Side-chain substitutions in a minibinder for baculoviral IAP repeat-containing protein 5

The target is baculoviral IAP repeat-containing protein 5.

Target sequence: MKVEDIDMTEEEKMFRYNLPEHRLASFNKWPFTSNCTCTPEKMAAAGFYHCPTDQAPDLVKCFVCCKELEGWEPDDDPWKEHESHSASCPFLAHGDSCTMAEFFKTECTRQTIRIMKSAESKIAEFEKFAVDAREELENLVQMNN

Starting binder sequence: PRSADPGDSPDERRRDDELAQGLWEAFAYSPEGKAAIRRMLARYPDEIIKRYQWDDELEDILQ

Computed backbone of the complex, before any changes:
């Protein structure tokens, strides 16, 4: 129950990144706030949200195409970097100013990408299980039980 | 900045995006897709839906 609730809450959180103010709120620990081009406002406007780790305190991710970028410099322009690293992202066609059809197309693209990546991960997990199970069976045979 | 995606290439990303677009086009104009879009319109938060202009393409999809 709690795991299922956490998963649904996480998807609802990801869906709310369609709102630029929610993406902006994710930058509360962003290292570049003044005297820079890569401000939280410009990062959010370019479709990014802040998802830092201990190893990458400036890690950001696009809520649509899932492109992850790190190693930002103060003079970087977030929109131009998004174009350079993920030119086919549908968010780049309209930003936060889109028609209803464009919104639904982008949202369905986001969900399709999310589903495909989840399927790839589950397939890899199953393949690892099969390898581990074969090794365990071989070890038991070798040990003559 | 540099890419932080493990094992992700620009060509793979473009193919995935193009596949997702093609699947959307086929789905949105199907009876199942039109029904799904109507459900999403009824269930999405008003704060999101109100930001976007209702357009002719959406009308065509919902016919």
């Amino acid at each position: 129950m709690k795991v299922e609730d956490i998963d649904m809450t996480e998807e609802e959180k990801m869906f709310r990144y369609n709102l630029p103010e929610h993406r902006l709120a994710s930058f509360n620990k962003w290292p570049f706030t003044s005297n820079c081009t890569c401000t939280p406002e410009k990062m959010a406007a370019a479709g990014f949200y802040h998802c830092p780790t201990d190893q990458a305190p400036d890690l950001v991710k696009c809520f649509v195409c899932c492109k992850e970028l790190e190693g930002w410099e103060p003079d970087d322009d977030p929109w131009k970097e998004h174009e350079s690293h993920s030119a086919s992202c549908p968010f780049l066609a309209h930003g936060d100013s889109c028609t209803m059809a464009e919104f639904f197309k982008t949202e369905c693209t986001r969900q399709t990408i999310r589903i495909m990546k989840s399927a790839e991960s589950k397939i890899a997990e199953f393949e690892k299980f099969a390898v581990d199970a074969r090794e365990e069976l071989e070890n038991l045979v070798q040990m003559n039980n | 900045p540099r890419s932080a995606d493990p094992g992700d290439s620009p060509d793979e990303r473009r193919r995935d995006d193009e596949l997702a677009q093609g699947l959307w086009e086929a789905f949105a104009y199907s009876p199942e897709g039109k029904a799904a879009i109507r459900r999403m319109l009824a269930r999405y938060p008003d704060e999101i839906i109100k930001r976007y202009q209702w357009d002719d393409e959406l009308e065509d999809i919902l016919q």

All structures and effects on binding described here are computed predictions, not laboratory measurements.

1. Does the binder gain or lose affinity with p.Ile48Leu? Neither: predicted affinity is about the same. In the binder's third helix, leucine rests against target Phe15, Leu19 and Phe103 just as isoleucine does, although neighbouring binder Glu47 loses contact with target Arg16 and Leu19. This hydrophobic patch seems to accept either shape. The starting design remains the template, the best so far and the basis for the next variant.

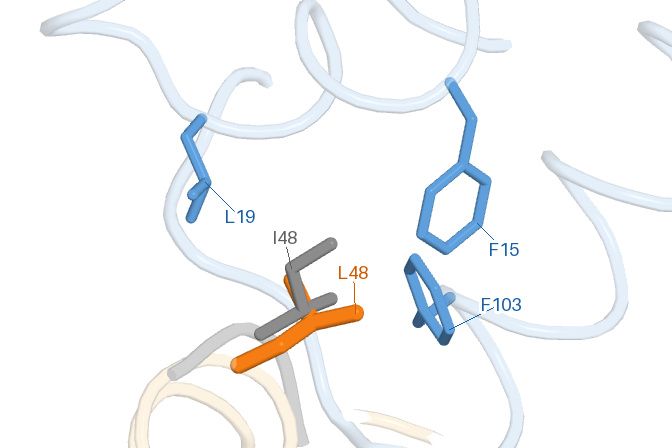
The p.Ile48Leu substitution beside target Phe15, Leu19 and Phe103, with the old side chain gray, the new one orange and target residues blue. Throughout, dashed lines are the polar contacts of just the one model drawn; the discussion ignores those that don't recur across predictions.

2. Is p.Asp16Arg a gain or a loss for binding? A large predicted gain. Aspartate in the binder's first helix touches target Met116 but puts a negative charge near target Glu120. Arginine keeps the Met116 contact, forms a salt bridge with Glu120 and lies against target Lys117. Turning repulsion into attraction probably outweighs the cost of approaching that positive lysine. This variant becomes the template.

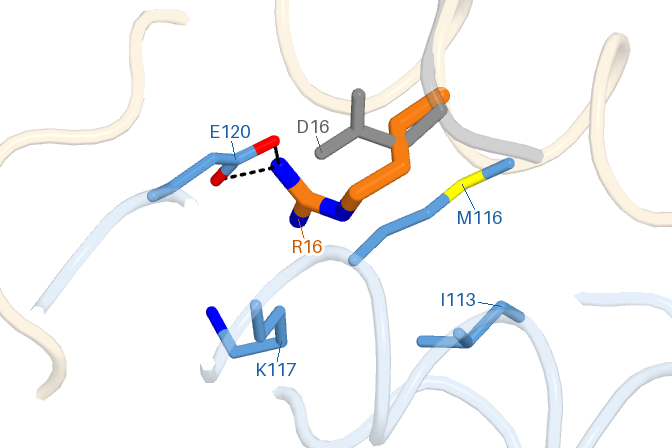
The p.Asp16Arg substitution with target Ile113, Met116, Lys117 and Glu120.

3. What does p.Leu58Ser do to complex formation? It is predicted to disfavour it strongly. Leucine in the binder's fourth helix contacts target Met100 and Phe104. Serine keeps Met100 and hydrogen-bonds to the backbone of target Ala101, but no longer reaches Phe104. The new bond appears to be poor compensation for lost hydrophobic packing, and the template keeps leucine.

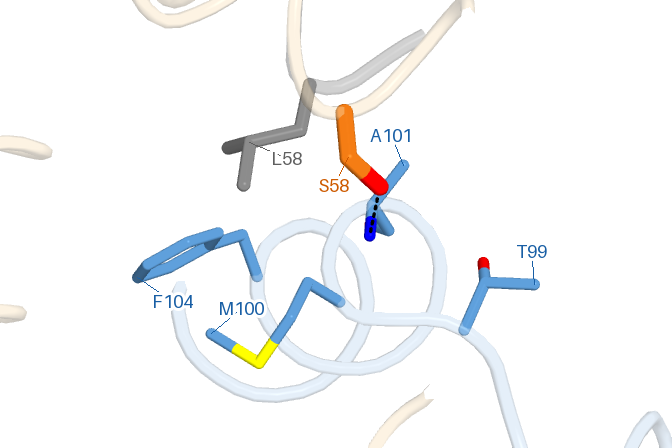
The p.Leu58Ser substitution with target Met100, Ala101 and Phe104.

4. Is p.Asp55Leu neutral for binding? No, it is predicted to be highly detrimental. Aspartate in this binder loop hydrogen-bonds to target Thr99 and the backbone of Ala101. Leucine's side chain can make neither bond, a plausible cause, though the variant cannot be placed reliably on the target. The template is unchanged.

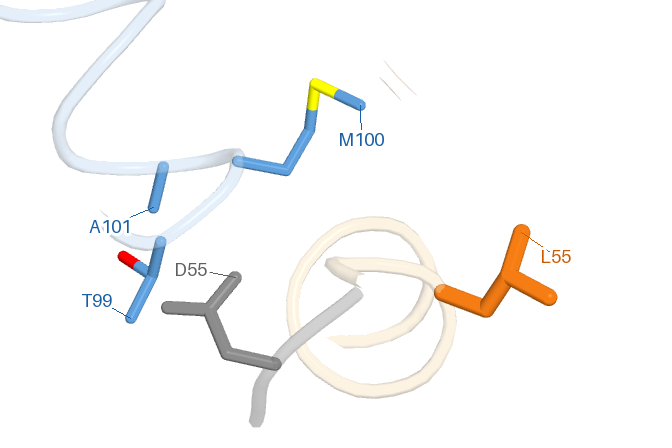
The p.Asp55Leu variant laid onto the template's pose, with target Thr99, Met100 and Ala101.

5. Does p.Arg13His make the binder less effective? No, it is predicted to bind better. Arginine in the first helix hydrogen-bonds to the backbone of target Cys65 but sits near the positive target residues Lys67 and Lys117. Histidine fits against target Cys65, Lys67 and Ser86, hydrogen-bonding to the last; being mostly uncharged, it probably eases the repulsion. Binder Asp17 and Glu18 also gain hydrogen bonds to target Ser86 and Ser88, respectively, while binder Asp5 loses its salt bridge to Lys67. The substitution joins the template.

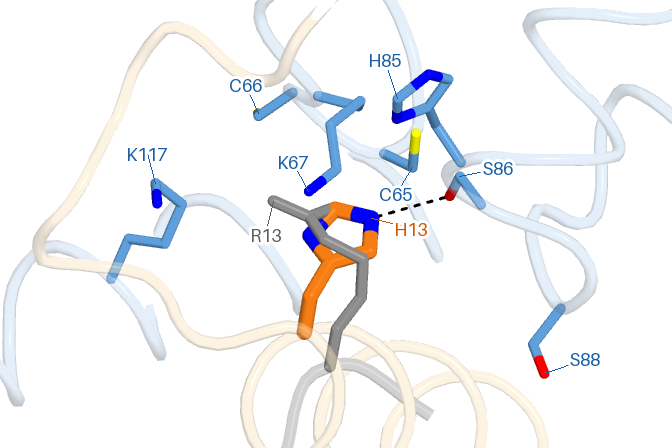
The p.Arg13His substitution with target Cys65, Lys67, Ser86 and Lys117.

6. Is there reason to worry about binding with p.Asp17Val? No, predicted binding hardly moves. Aspartate in the first helix hydrogen-bonds to target Ser86 and touches Ser88. Valine trades that bond for contact with target Ile113, and binder Glu18 loses its bond to Ser88. The added packing may offset the polar losses. The template keeps aspartate.

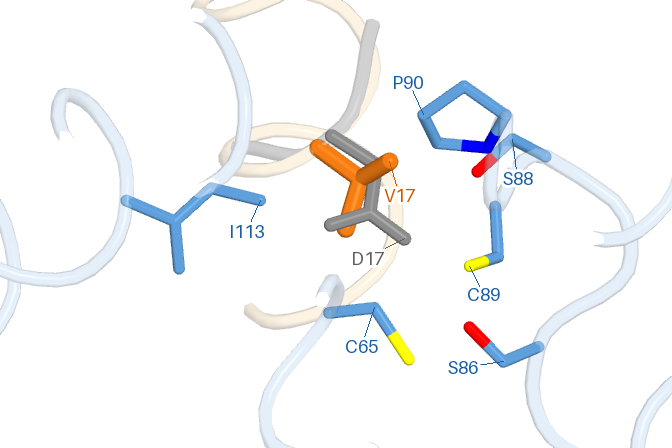
The p.Asp17Val substitution with target Ser86, Ser88 and Ile113.

7. Does the p.Tyr52Ile variant gain or lose affinity? It is predicted to lose a great deal. Tyrosine reaches from a binder loop to target Cys98, Met100 and Phe103. With isoleucine, no dependable bound arrangement emerges, so its contacts are unknown. A smaller, branched side chain may be unable to replace the broad aromatic ring. Tyrosine stays.

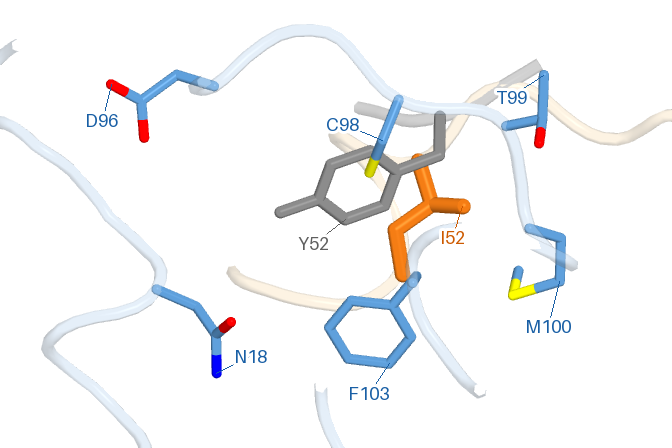
The p.Tyr52Ile substitution with target Cys98, Met100 and Phe103.

8. Would p.Gln21Met count as a gain or a loss? The prediction suggests a wash. Glutamine in the first helix hydrogen-bonds to the backbone of target Ser88 and touches Pro90 and Lys105. Methionine instead contacts target Pro90 and Thr109, while binder Asp5 regains its salt bridge to target Lys67. These exchanges seem to balance, and the template stands.

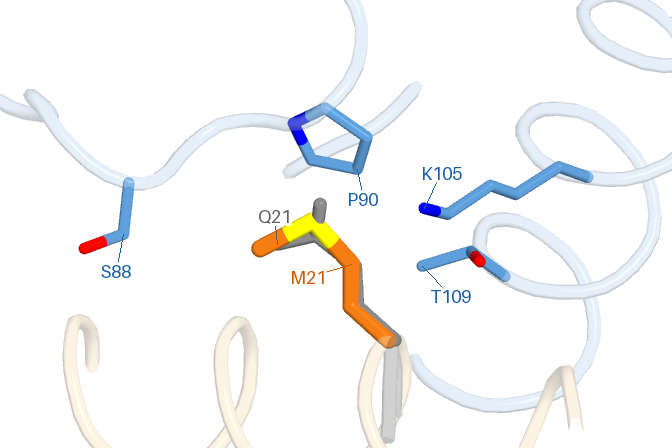
The p.Gln21Met substitution with target Ser88, Pro90, Lys105 and Thr109.

9. How does p.Ser3Glu affect complex formation? It is predicted to leave it essentially unaffected. Serine in the binder's opening loop hydrogen-bonds to target Lys67; glutamate makes a salt bridge there and a hydrogen bond to target His85. Binder His13, meanwhile, loses packing against target Ser86. The extra polar contacts may only repay the cost of shedding water. Serine is retained.

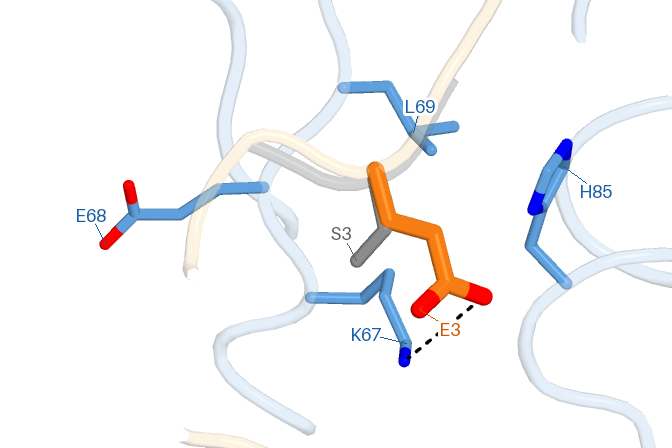
The p.Ser3Glu substitution with target Lys67 and His85.

10. Is p.Glu18Arg a neutral change? No, modelled binding is worse. Glutamate in the first helix hydrogen-bonds to target Ser88, whereas arginine finds no lasting partner. Among other shifts, binder Asp8 loses its salt bridge to target Lys117. Since p.Asp17Val loses the same Ser88 bond without penalty, the wider shifts or the reversed charge may matter more. The template keeps glutamate.

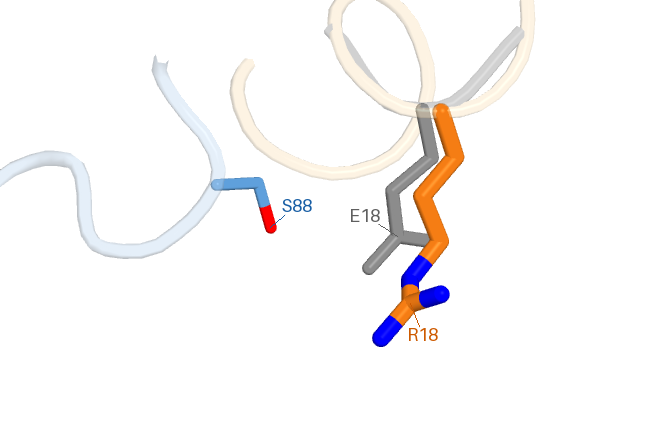
The p.Glu18Arg substitution with target Ser88.

11. Does p.Asp17Leu render the binder less effective? No, it is predicted to be about equally effective. Leucine gives up the hydrogen bond to target Ser86 and settles against Cys65, Ser88 and Cys89, while binder Glu18 and Gln21 lose their bonds to Ser88. As with valine, packing seems to compensate without adding anything. The template is unchanged.

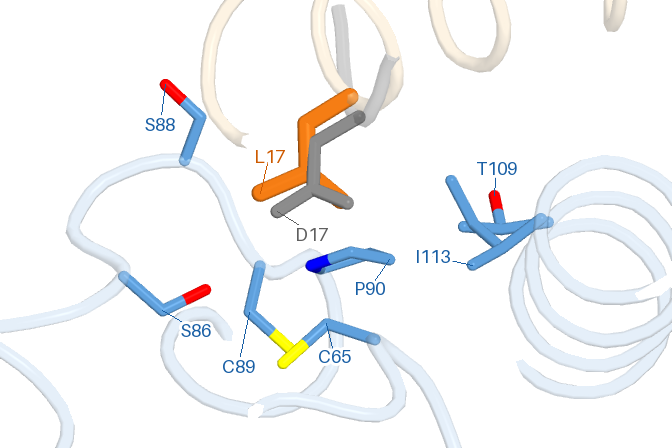
The p.Asp17Leu substitution with target Cys65, Ser86, Ser88 and Cys89.

12. Should p.Met40Gln be a concern for binding? No, it is predicted to leave binding much as it is. Both side chains reach from the binder's second helix to target Phe104, suggesting that a polar residue of similar length can serve here. Gains elsewhere, including a salt bridge from binder Glu25 to target Lys105, bring no clear advantage. Methionine stays.

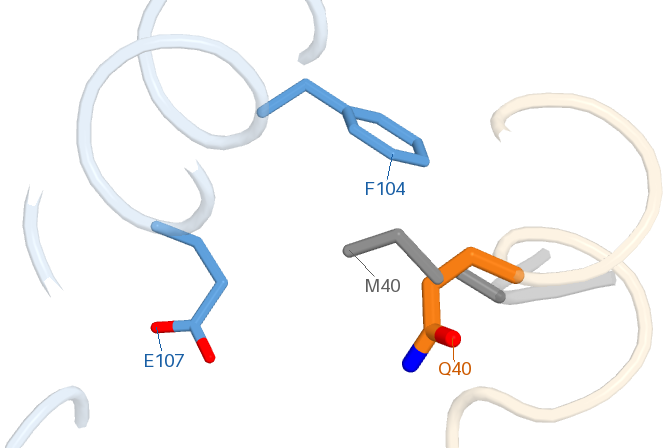
The p.Met40Gln substitution with target Phe104 and Glu107.

13. Does affinity rise or fall with p.Ala36Trp? It is predicted to rise. Alanine in the second helix has no consistent contact with the target. Tryptophan spans target Phe104, Glu107, Cys108 and Gln111, hydrogen-bonding to the last, and nearby binder Met40 picks up target Phe15 and Glu107. The large ring probably fills unused space, outweighing some packing lost by binder Tyr44 and Ile48. This variant becomes the template.

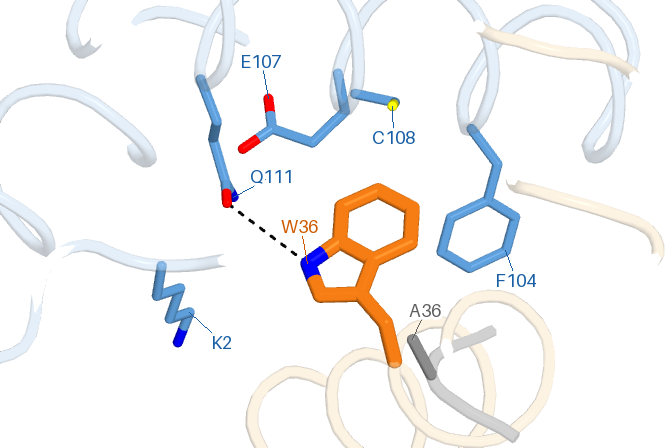
The p.Ala36Trp substitution with target Phe104, Glu107, Cys108 and Gln111.

14. Is p.Ala4Arg a gain or a loss? Seemingly neither, by prediction. In the opening loop, both residues touch target Glu68 and Glu70 and share a backbone hydrogen bond with Glu68. Arginine also reaches target Leu59 but forms no salt bridge. The backbone may matter more than the side chain here, and the template keeps alanine.

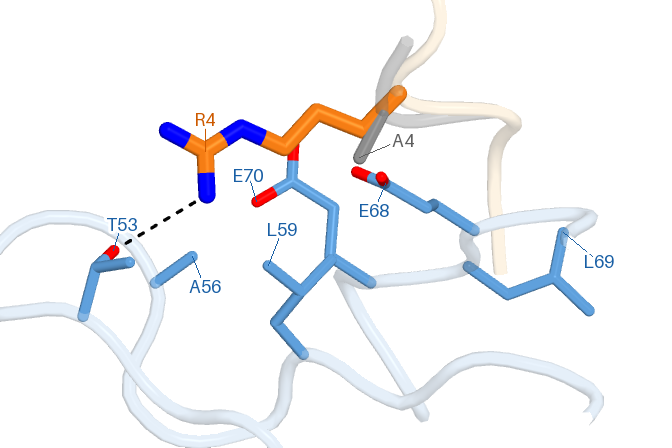
The p.Ala4Arg substitution with target Leu59, Glu68 and Glu70.

15. What is the effect of p.Asp55Lys on complex formation? Formation is predicted to be strongly disfavoured. The variant's placement is too uncertain to read contacts from, but lysine is unlikely to reproduce the loop aspartate's hydrogen bonds to target Thr99 and the Ala101 backbone. Together with the leucine result, this suggests a need for a short hydrogen-bond acceptor. Aspartate stays.

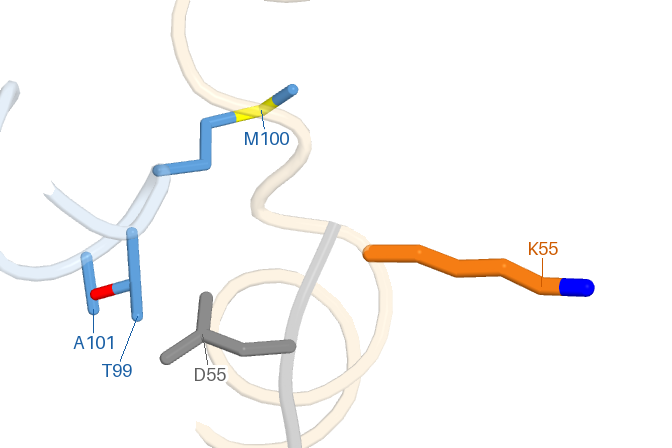
The p.Asp55Lys variant laid onto the template's pose, with target Thr99, Met100 and Ala101.

16. Is p.Asp17His neutral as far as binding goes? No, it is predicted to be detrimental. Histidine loses aspartate's bond to target Ser86 and touches Cys65, Ser88 and Ile113, while binder Ser3 and Glu18 lose hydrogen bonds to target Lys67 and Ser88. Valine and leucine make similar contacts without penalty on an earlier template, so the local contacts do not fully explain the drop. The template stands.

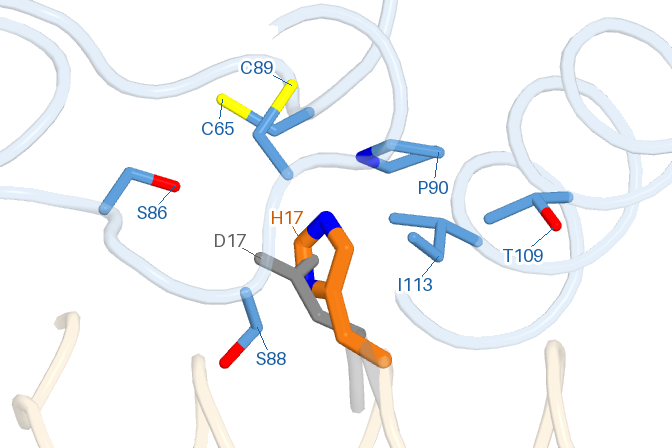
The p.Asp17His substitution with target Cys65, Ser86, Ser88 and Ile113.

The best design overall carries p.Arg13His/p.Asp16Arg/p.Ala36Trp. It is predicted to bind far better than the start, with a confidently modelled interface.

Final binder sequence: PRSADPGDSPDEHRRRDELAQGLWEAFAYSPEGKAWIRRMLARYPDEIIKRYQWDDELEDILQ

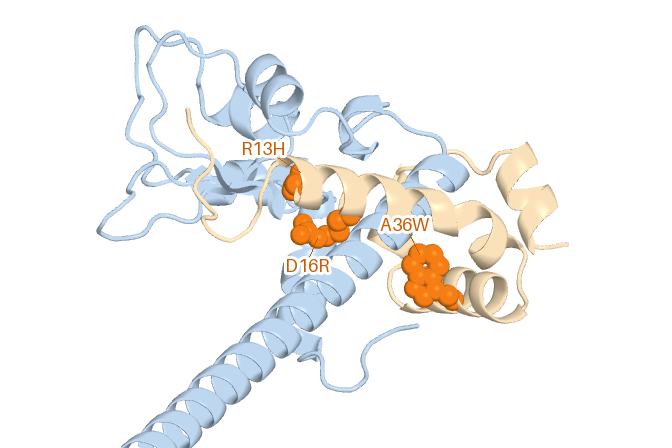
The whole final complex, with the target pale blue, the binder pale orange and the p.Arg13His/p.Asp16Arg/p.Ala36Trp side chains as orange spheres.

What does this target want from a binder? The predictions favour hydrophobic cover over target Met100, Phe103 and Phe104, supplied by the binder's aromatic Tyr52 and nonpolar Leu58 and extended towards target Gln111 by bulky binder Trp36. Beside this patch, they favour a short acceptor, binder Asp55, for target Thr99 and the Ala101 backbone. Along the binder's first helix, they favour positive Arg16 facing target Glu120, mostly neutral His13 near the target's lysines, and glutamate over arginine at position 18.

Binder positions 3, 4, 21, 40 and 48 tolerate the substitutions tried, and position 17 accepts valine or leucine but fares worse with histidine. Above all, the predictions argue against shrinking binder Tyr52 or Leu58, giving up the hydrogen bonds of binder Asp55, or placing a negative charge beside target Glu120.